How does a binder grip a helical surface where oily side chains sit beside charged ones? It has to cover the former without leaving the latter buried and unpaired. That is the problem posed by this site on the putative lactose-specific phosphotransferase enzyme IIA component from Amygdalobacter.

Target sequence: MDDLELIFCQIIAQAGTAKSNYIEAMRCAREADFAKAESLINEANPAFMKAHEAHRELLVKEADGEKIPFSLLLMHAEDQLNSAEIFKTISEETLATMCTLLAKK

Starting nanobody: DVQLVESGGGLVQPGGSLRLSCAASESSVERLLLAWYRQGPGEQRELVAVILPSGTLVYADSVKGRFTISRDNAKNMVYLLMSNLRPEDTAVYYCNRLNATPWGQGTQVTVSS

Structure prediction before any mutation:
């Protein structure tokens, strides 16, 4: 596996971990287990940041003049990172909505 | 386990301001779903404000526009800045993780002329 493919796989793995934890945090919050939801967010955020850092390496390489070949694995890595970002936002909005409802009598 | 200690309560005139503090230990405040609650005389405890790890803020309708929750990660503190205080804001104020037990002693806020 070459260095670029390792980066792609790292993005996919870290984004997948982040996405799974964001989804599970929302499920725990639905069950009123906010301590578990909190813990899952704290696991998801570093994984999301690692996926973004790995993706930034690709951007830096391209900015430095390296040609990053297109491949299905690269496209999958981009799709998984975007998916993880969407679920990060959805989990934040879901928790905020639940807190808003909890703050109503 | 996470330890949260409230302080900063007192007697204040209507229209006045007061800042409550919540000191955390055993965990960083940016990792917690932290909330301010209050319980007035003869009332049930009610949620006042929440700060999410993302930094998103949520307020009860009764305090929106008058109260501000904030976080100082360097000091590991969460604050509730209360402005334009009214007699109905009189309560014991508690800082806790969202929907958690047990409760601390709280800090008394009294708004009276």
């Amino acid at each position: 596996m070459d260095d670029l493919e390792l980066i792609f796989c790292q993005i996919i793995a870290q984004a997948g971990t982040a996405k799974s934890n964001y989804i599970e945090a929302m499920r725990c919050a639905r069950e009123a287990d906010f301590a578990k939801a909190e813990s899952l967010i704290n696991e998801a955020n570093p994984a999301f940041m690692k996926a973004h850092e790995a993706h930034r390496e690709l951007l830096v390489k391209e900015a430095d003049g390296e040609k990053i070949p297109f491949s299905l694995l690269l496209m999958h890595a981009e799709d998984q990172l975007n998916s993880a970002e969407i679920f990060k936002t959805i989990s934040e909005e879901t928790l905020a909505t639940m807190c808003t409802l909890l703050a109503k009598k | 386990d996470v330890q949260l200690v409230e302080s900063g309560g007192g007697l204040v005139q209507p229209g006045g301001s007061l800042r409550l503090s919540c000191a955390a230990s055993e965990s960083s405040v940016e990792r917690l779903l932290l909330a301010w609650y209050r319980q007035g005389p003869g009332e049930q405890r009610e949620l006042v404000a929440v700060i999410l790890p993302s930094g998103t803020l949520v307020y009860a309708d009764s305090v929106k526009g008058r109260f501000t929750i904030s976080r100082d990660n360097a000091k590991n503190m969460v604050y509730l800045l209360m402005s334009n205080l009214r007699p109905e804001d009189t309560a014991v104020y508690y800082c806790n993780r969202l929907n958690a037990t047990p409760w601390g002693q709280g800090t008394q806020v009294t708004v009276s002329s």

Numbering runs sequentially along each chain, without an antibody scheme. The structures are computed, so every binding effect here is a prediction rather than a measurement.

Initially, the nanobody's binding loops, CDR1 to CDR3, cover target F34, L95, C99 and L102. Binder R97 forms a salt bridge with target E38, while framework residues E46 and D61 pair with target K105 and K104.

## Design 1

Would L32F/V50I/L52R make the starting nanobody bind any differently?

Prediction: Yes, far more weakly. Binder L32 originally rests against target E38, V50 against C99, and L52 against L95 and A96. The variant has no reliable pose. Arginine may suit that nonpolar patch poorly, though the changes are not separated.

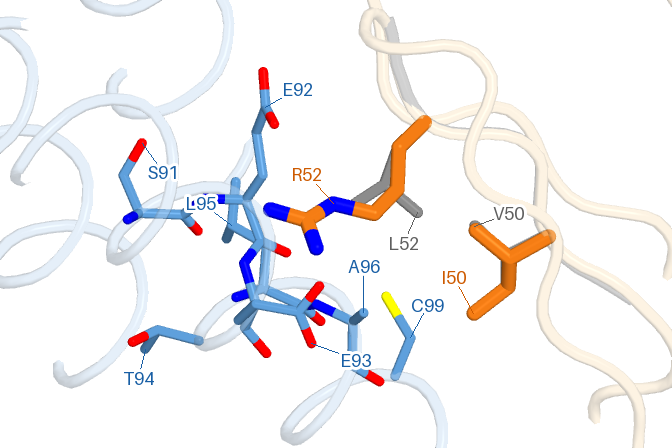
L52R and V50I on the earlier pose near target L95, A96 and C99, with old side chains gray, new ones orange and target residues blue. Throughout, dashed lines are the polar contacts of just the one model drawn; some don't hold up in repeat predictions, and the text doesn't count them.

## Design 2

Does R31Y/V58M/N99D leave binding better or worse?

Prediction: Much worse. The replaced residues touch target N42, C99/T100 and F34, respectively. All three loops change together, and no dependable structure shows which matters.

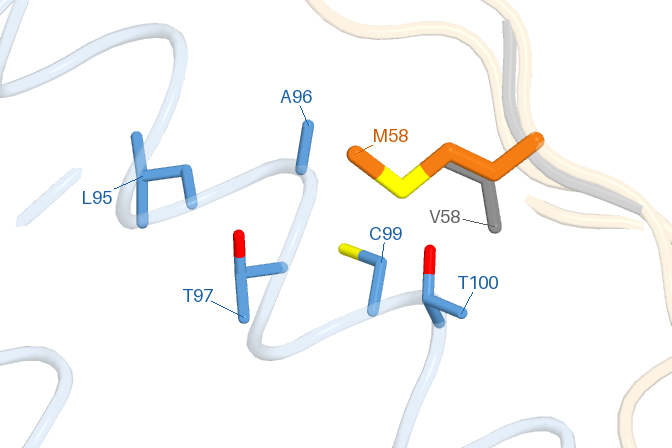
V58M on the earlier pose, beside target C99 and T100.

## Design 3

After Y59L/R97D, does the nanobody bind more or less avidly?

Prediction: Far less avidly, it seems. Binder Y59 only grazes target A103, but R97 pairs with E38. The new pose is uncertain, though aspartate would plausibly turn that attraction into repulsion.

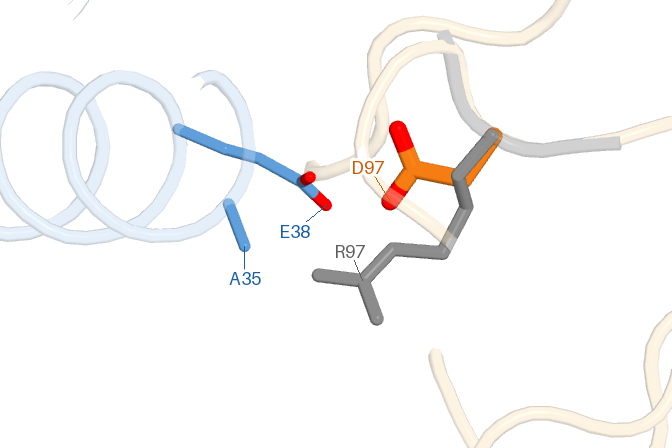
R97D on the earlier pose, near target E38.

## Design 4

Suppose L52T/V58I/N99R is introduced. What happens to binding?

Prediction: It likely improves. In CDR2, the smaller T52 only brushes target L95, while I58 keeps C99 and T100 with an extra carbon to pack. In CDR3, R99 still meets target F34. These contacts do not clearly explain the gain. All three changes carry forward into the best design so far.

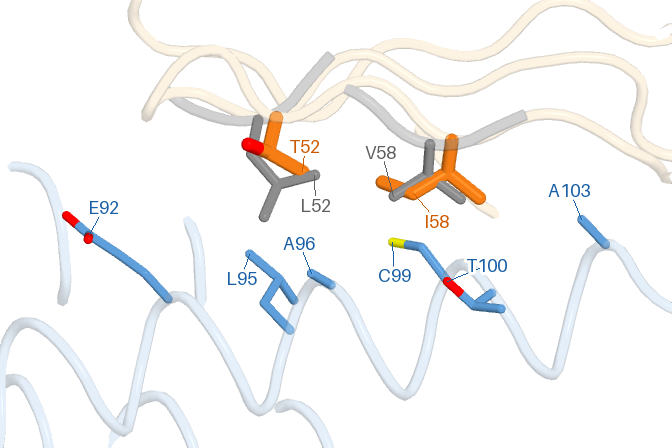
V58I and L52T beside target L95, C99 and T100.

## Design 5

Does T52Y/L98S improve or worsen binding?

Prediction: It worsens it greatly. The nanobody shifts to another pose, with its Y52 against target H52, H55 and E85, hydrogen-bonding to H55. Binder L98's packing on target F34 and L102 is gone, and S98 merely skims E62. New contacts need not make up for lost ones.

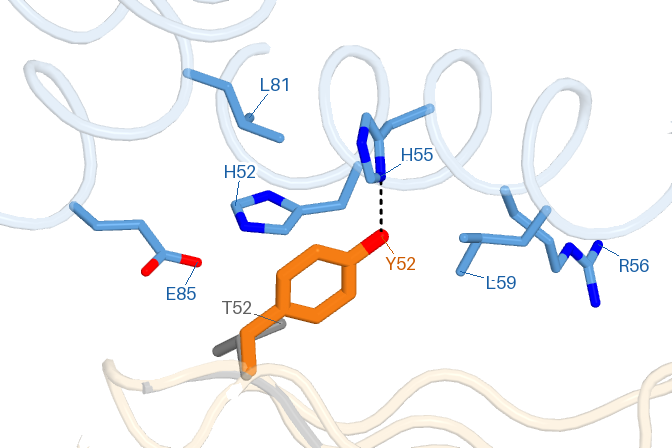
T52Y near target H52, H55 and E85, with the old binder laid onto the new pose.

## Design 6

Would a T56S/I58R/R99L variant bind differently from the best design so far?

Prediction: Yes, far more weakly. Binder T56 grazes target A96, I58 covers C99 and T100, and R99 meets F34. The variant cannot be placed reliably, perhaps because a long, charged arginine replaces compact packing at 58.

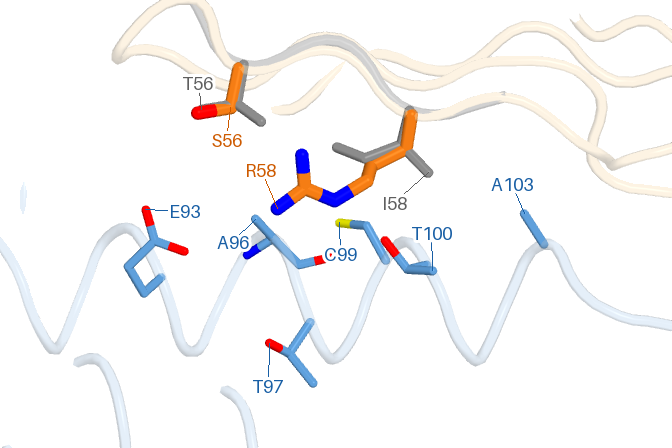
I58R and T56S on the earlier pose, near target A96, C99 and T100.

## Design 7

Is binding better or worse with S28P/L33F?

Prediction: Better. In CDR1, F33 retains leucine's contacts with target F34, E38 and L95, including the backbone hydrogen bond to E38, and also reaches I41 and C99. Binder R31 loses its backbone hydrogen bond to target N42. The broader ring probably explains the gain, since position 28 makes no steady contact, though proline could stiffen the loop. Both changes stay.

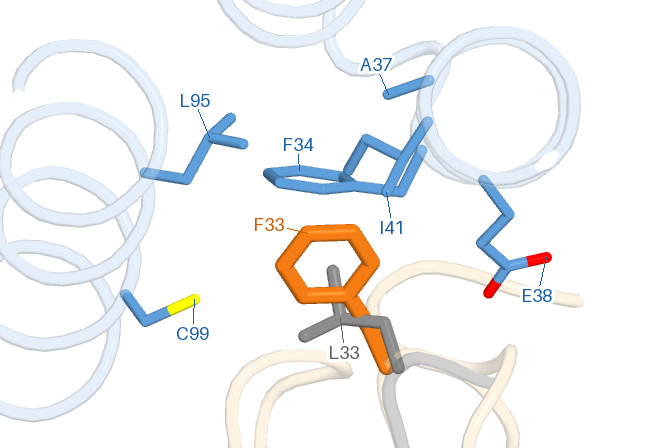
L33F among target F34, E38, I41, L95 and C99.

## Design 8

After V50Y/I58W, is binding tighter or looser?

Prediction: Much looser, it seems. Both original CDR2 side chains lie against target C99. Two large rings may crowd that helix, but there is no trustworthy pose to confirm it.

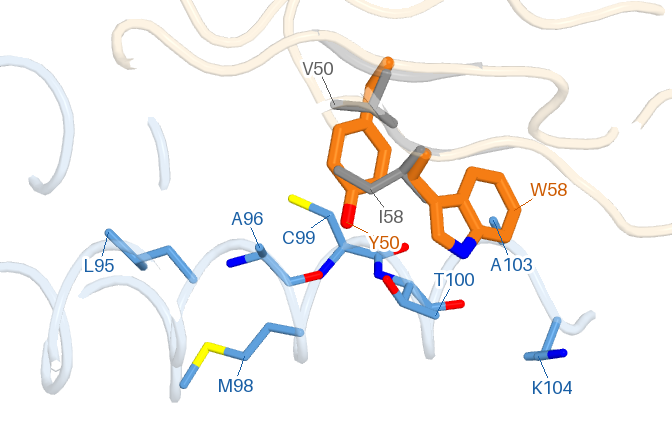
I58W and V50Y on the earlier pose, around target C99 and T100.

## Design 9

What would happen to binding with P53I/S54A?

Prediction: It would likely improve. Binder P53 has no steady contact, whereas I53 reaches target E38 and I41, plausibly extending the nonpolar surface beside binder F33. A54, like serine, touches target E92. Elsewhere, binder R31 regains its hydrogen bond to target N42, I58 picks up A96, and F33 lets go of C99. Both changes are kept.

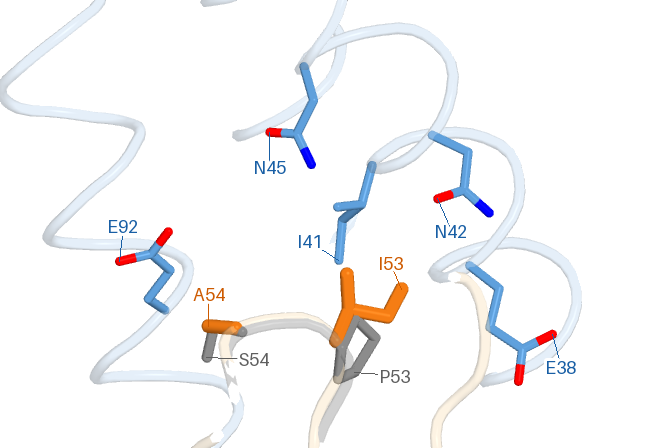
P53I and S54A near target E38, I41 and E92.

## Design 10

Does F33N/R99P strengthen or weaken binding?

Prediction: It weakens it sharply. Both original residues lean on target F34. The nanobody now sits elsewhere, with N33 grazing target H76 and P99 against I12 and Q80. Losing the ring may remove an anchor, and proline may reshape CDR3.

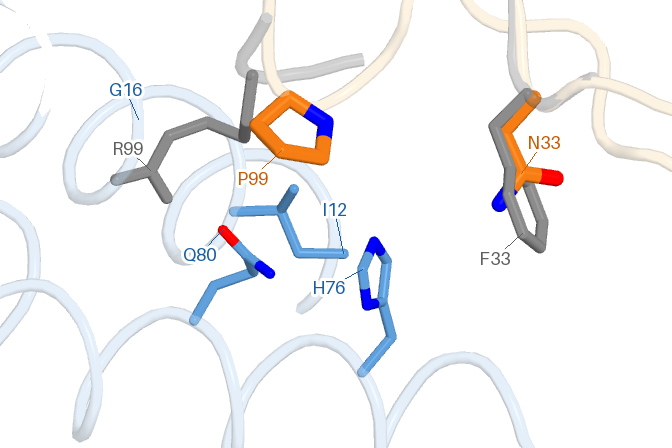
F33N and R99P near target I12, H76 and Q80, with the old binder laid onto the new pose.

## Design 11

Would L32G/I58V/L98I alter binding?

Prediction: Yes, it becomes far weaker, with no clear pose. Valine serves at 58 in the starting design, so suspicion falls on removing binder L32's side chain from target E38, or reshaping L98 against target F34 and L102.

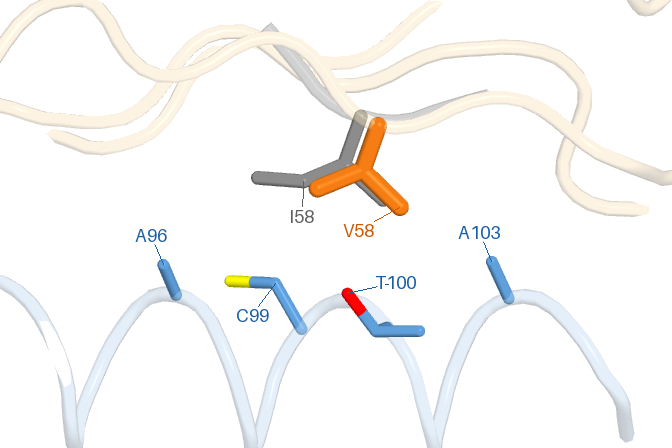
I58V beside target A96, C99 and T100.

## Design 12

Does T52I/I53L leave binding better or worse than in the best design so far?

Prediction: Worse. Binder I52 gains target A96 as T56 loses it, and F33 adds A37. L53 keeps target I41 but drops E38, suggesting that branching matters even between side chains of equal size.

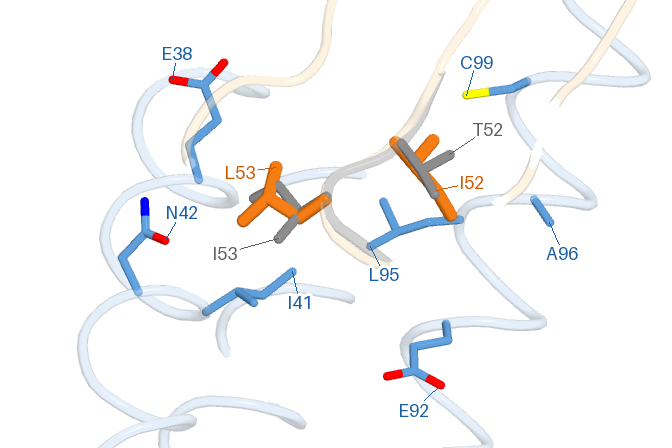
I53L and T52I near target E38, I41 and A96.

## Design 13

After F33G/Y59W, does the nanobody hold on more or less avidly?

Prediction: Far less avidly, apparently. Glycine removes the ring spanning target F34, E38, I41 and L95, while tryptophan enlarges a residue that scarcely reaches A103. The lost ring seems the likelier cause, though the pose is unresolved.

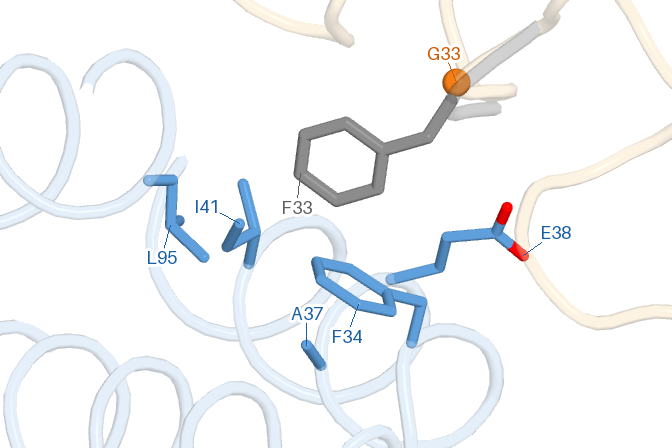
F33G on the earlier pose, facing target F34, E38, I41 and L95.

## Design 14

Suppose the nanobody carries F33V/V50T. How does binding respond?

Prediction: It probably weakens a great deal. Binder V33 keeps its packing and backbone hydrogen bond with target E38 but loses F34, I41 and L95. T50 still touches target C99, now bringing a polar hydroxyl. Being hydrophobic appears insufficient at 33 without reach.

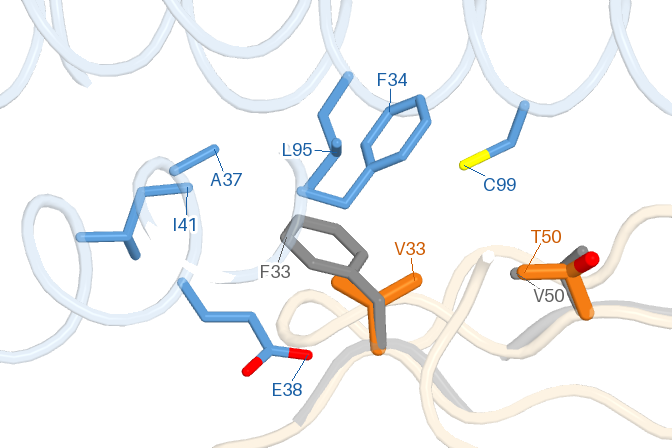
F33V and V50T near target F34, E38, I41, L95 and C99.

## Design 15

Does T56Y/I58N/R97H help or hurt binding?

Prediction: It hurts badly. No convincing pose emerges. The changes add bulk by target A96, put a polar amide by C99, and replace E38's partner with a mostly neutral histidine. Any could contribute.

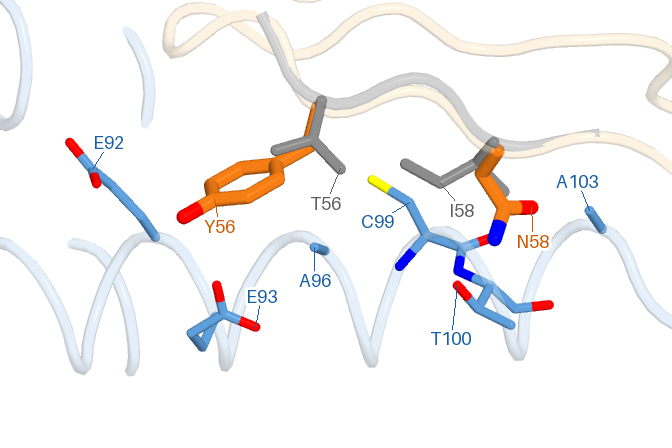
I58N and T56Y on the earlier pose, near target A96, C99 and T100.

## Design 16

Would R31N/R97S make the nanobody bind any differently?

Prediction: Yes, far more weakly. Binder R31 packs against target N42 and hydrogen-bonds to it through the backbone, while R97 pairs with E38. The variant's placement is uncertain, but asparagine offers less reach and serine cannot form a salt bridge.

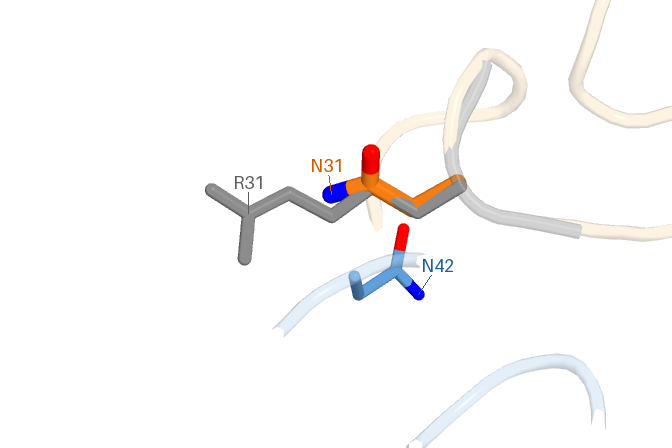
R31N on the earlier pose, beside target N42.

## Design 17

Is binding better or worse after R31L/A54S?

Prediction: Much worse, with no settled pose. Serine at 54 already sits against target E92 in earlier designs, so losing the arginine beside target N42 is the more plausible cause.

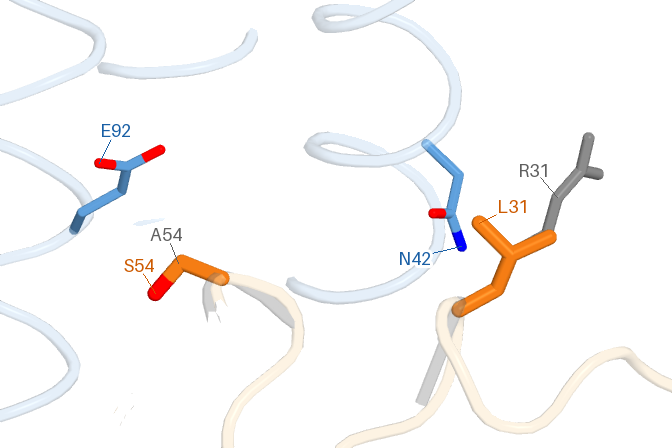
R31L and A54S on the earlier pose, near target N42 and E92.

## What this target wants

Design 9 is the best overall, carrying S28P/L33F/L52T/P53I/S54A/V58I/N99R. It is predicted to bind far better than the start, with a confidently modeled interface.

Final sequence: DVQLVESGGGLVQPGGSLRLSCAASESPVERLFLAWYRQGPGEQRELVAVITIAGTLIYADSVKGRFTISRDNAKNMVYLLMSNLRPEDTAVYYCNRLRATPWGQGTQVTVSS

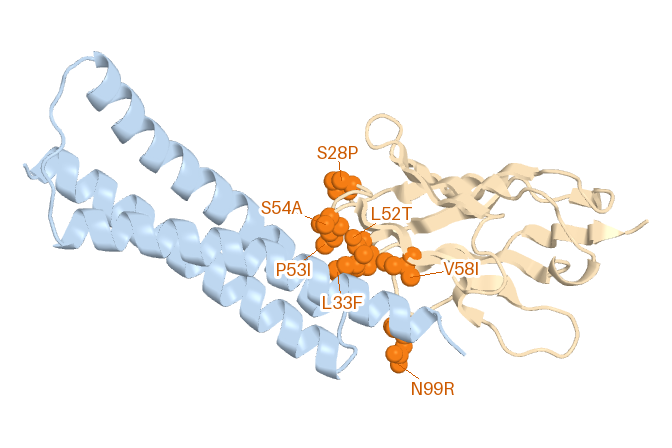
The final complex, with the target pale blue, the binder pale orange and changed side chains as orange spheres.

The predictions favor a fitted hydrophobic center: an aromatic ring at binder 33 across target F34, I41 and L95, isoleucines at 53 and 58, a small valine at 50, and leucines at 47 and 98 against target L102. Around it, they favor keeping binder R97 with target E38, R31 with N42, and the framework acids E46 and D61 with K105 and K104.

They disfavor designs that shrink position 33, replace R31, R97 or L98, or bring bulky or polar side chains to 50 and 58. Because every design combines changes, these preferences for single positions remain inferences.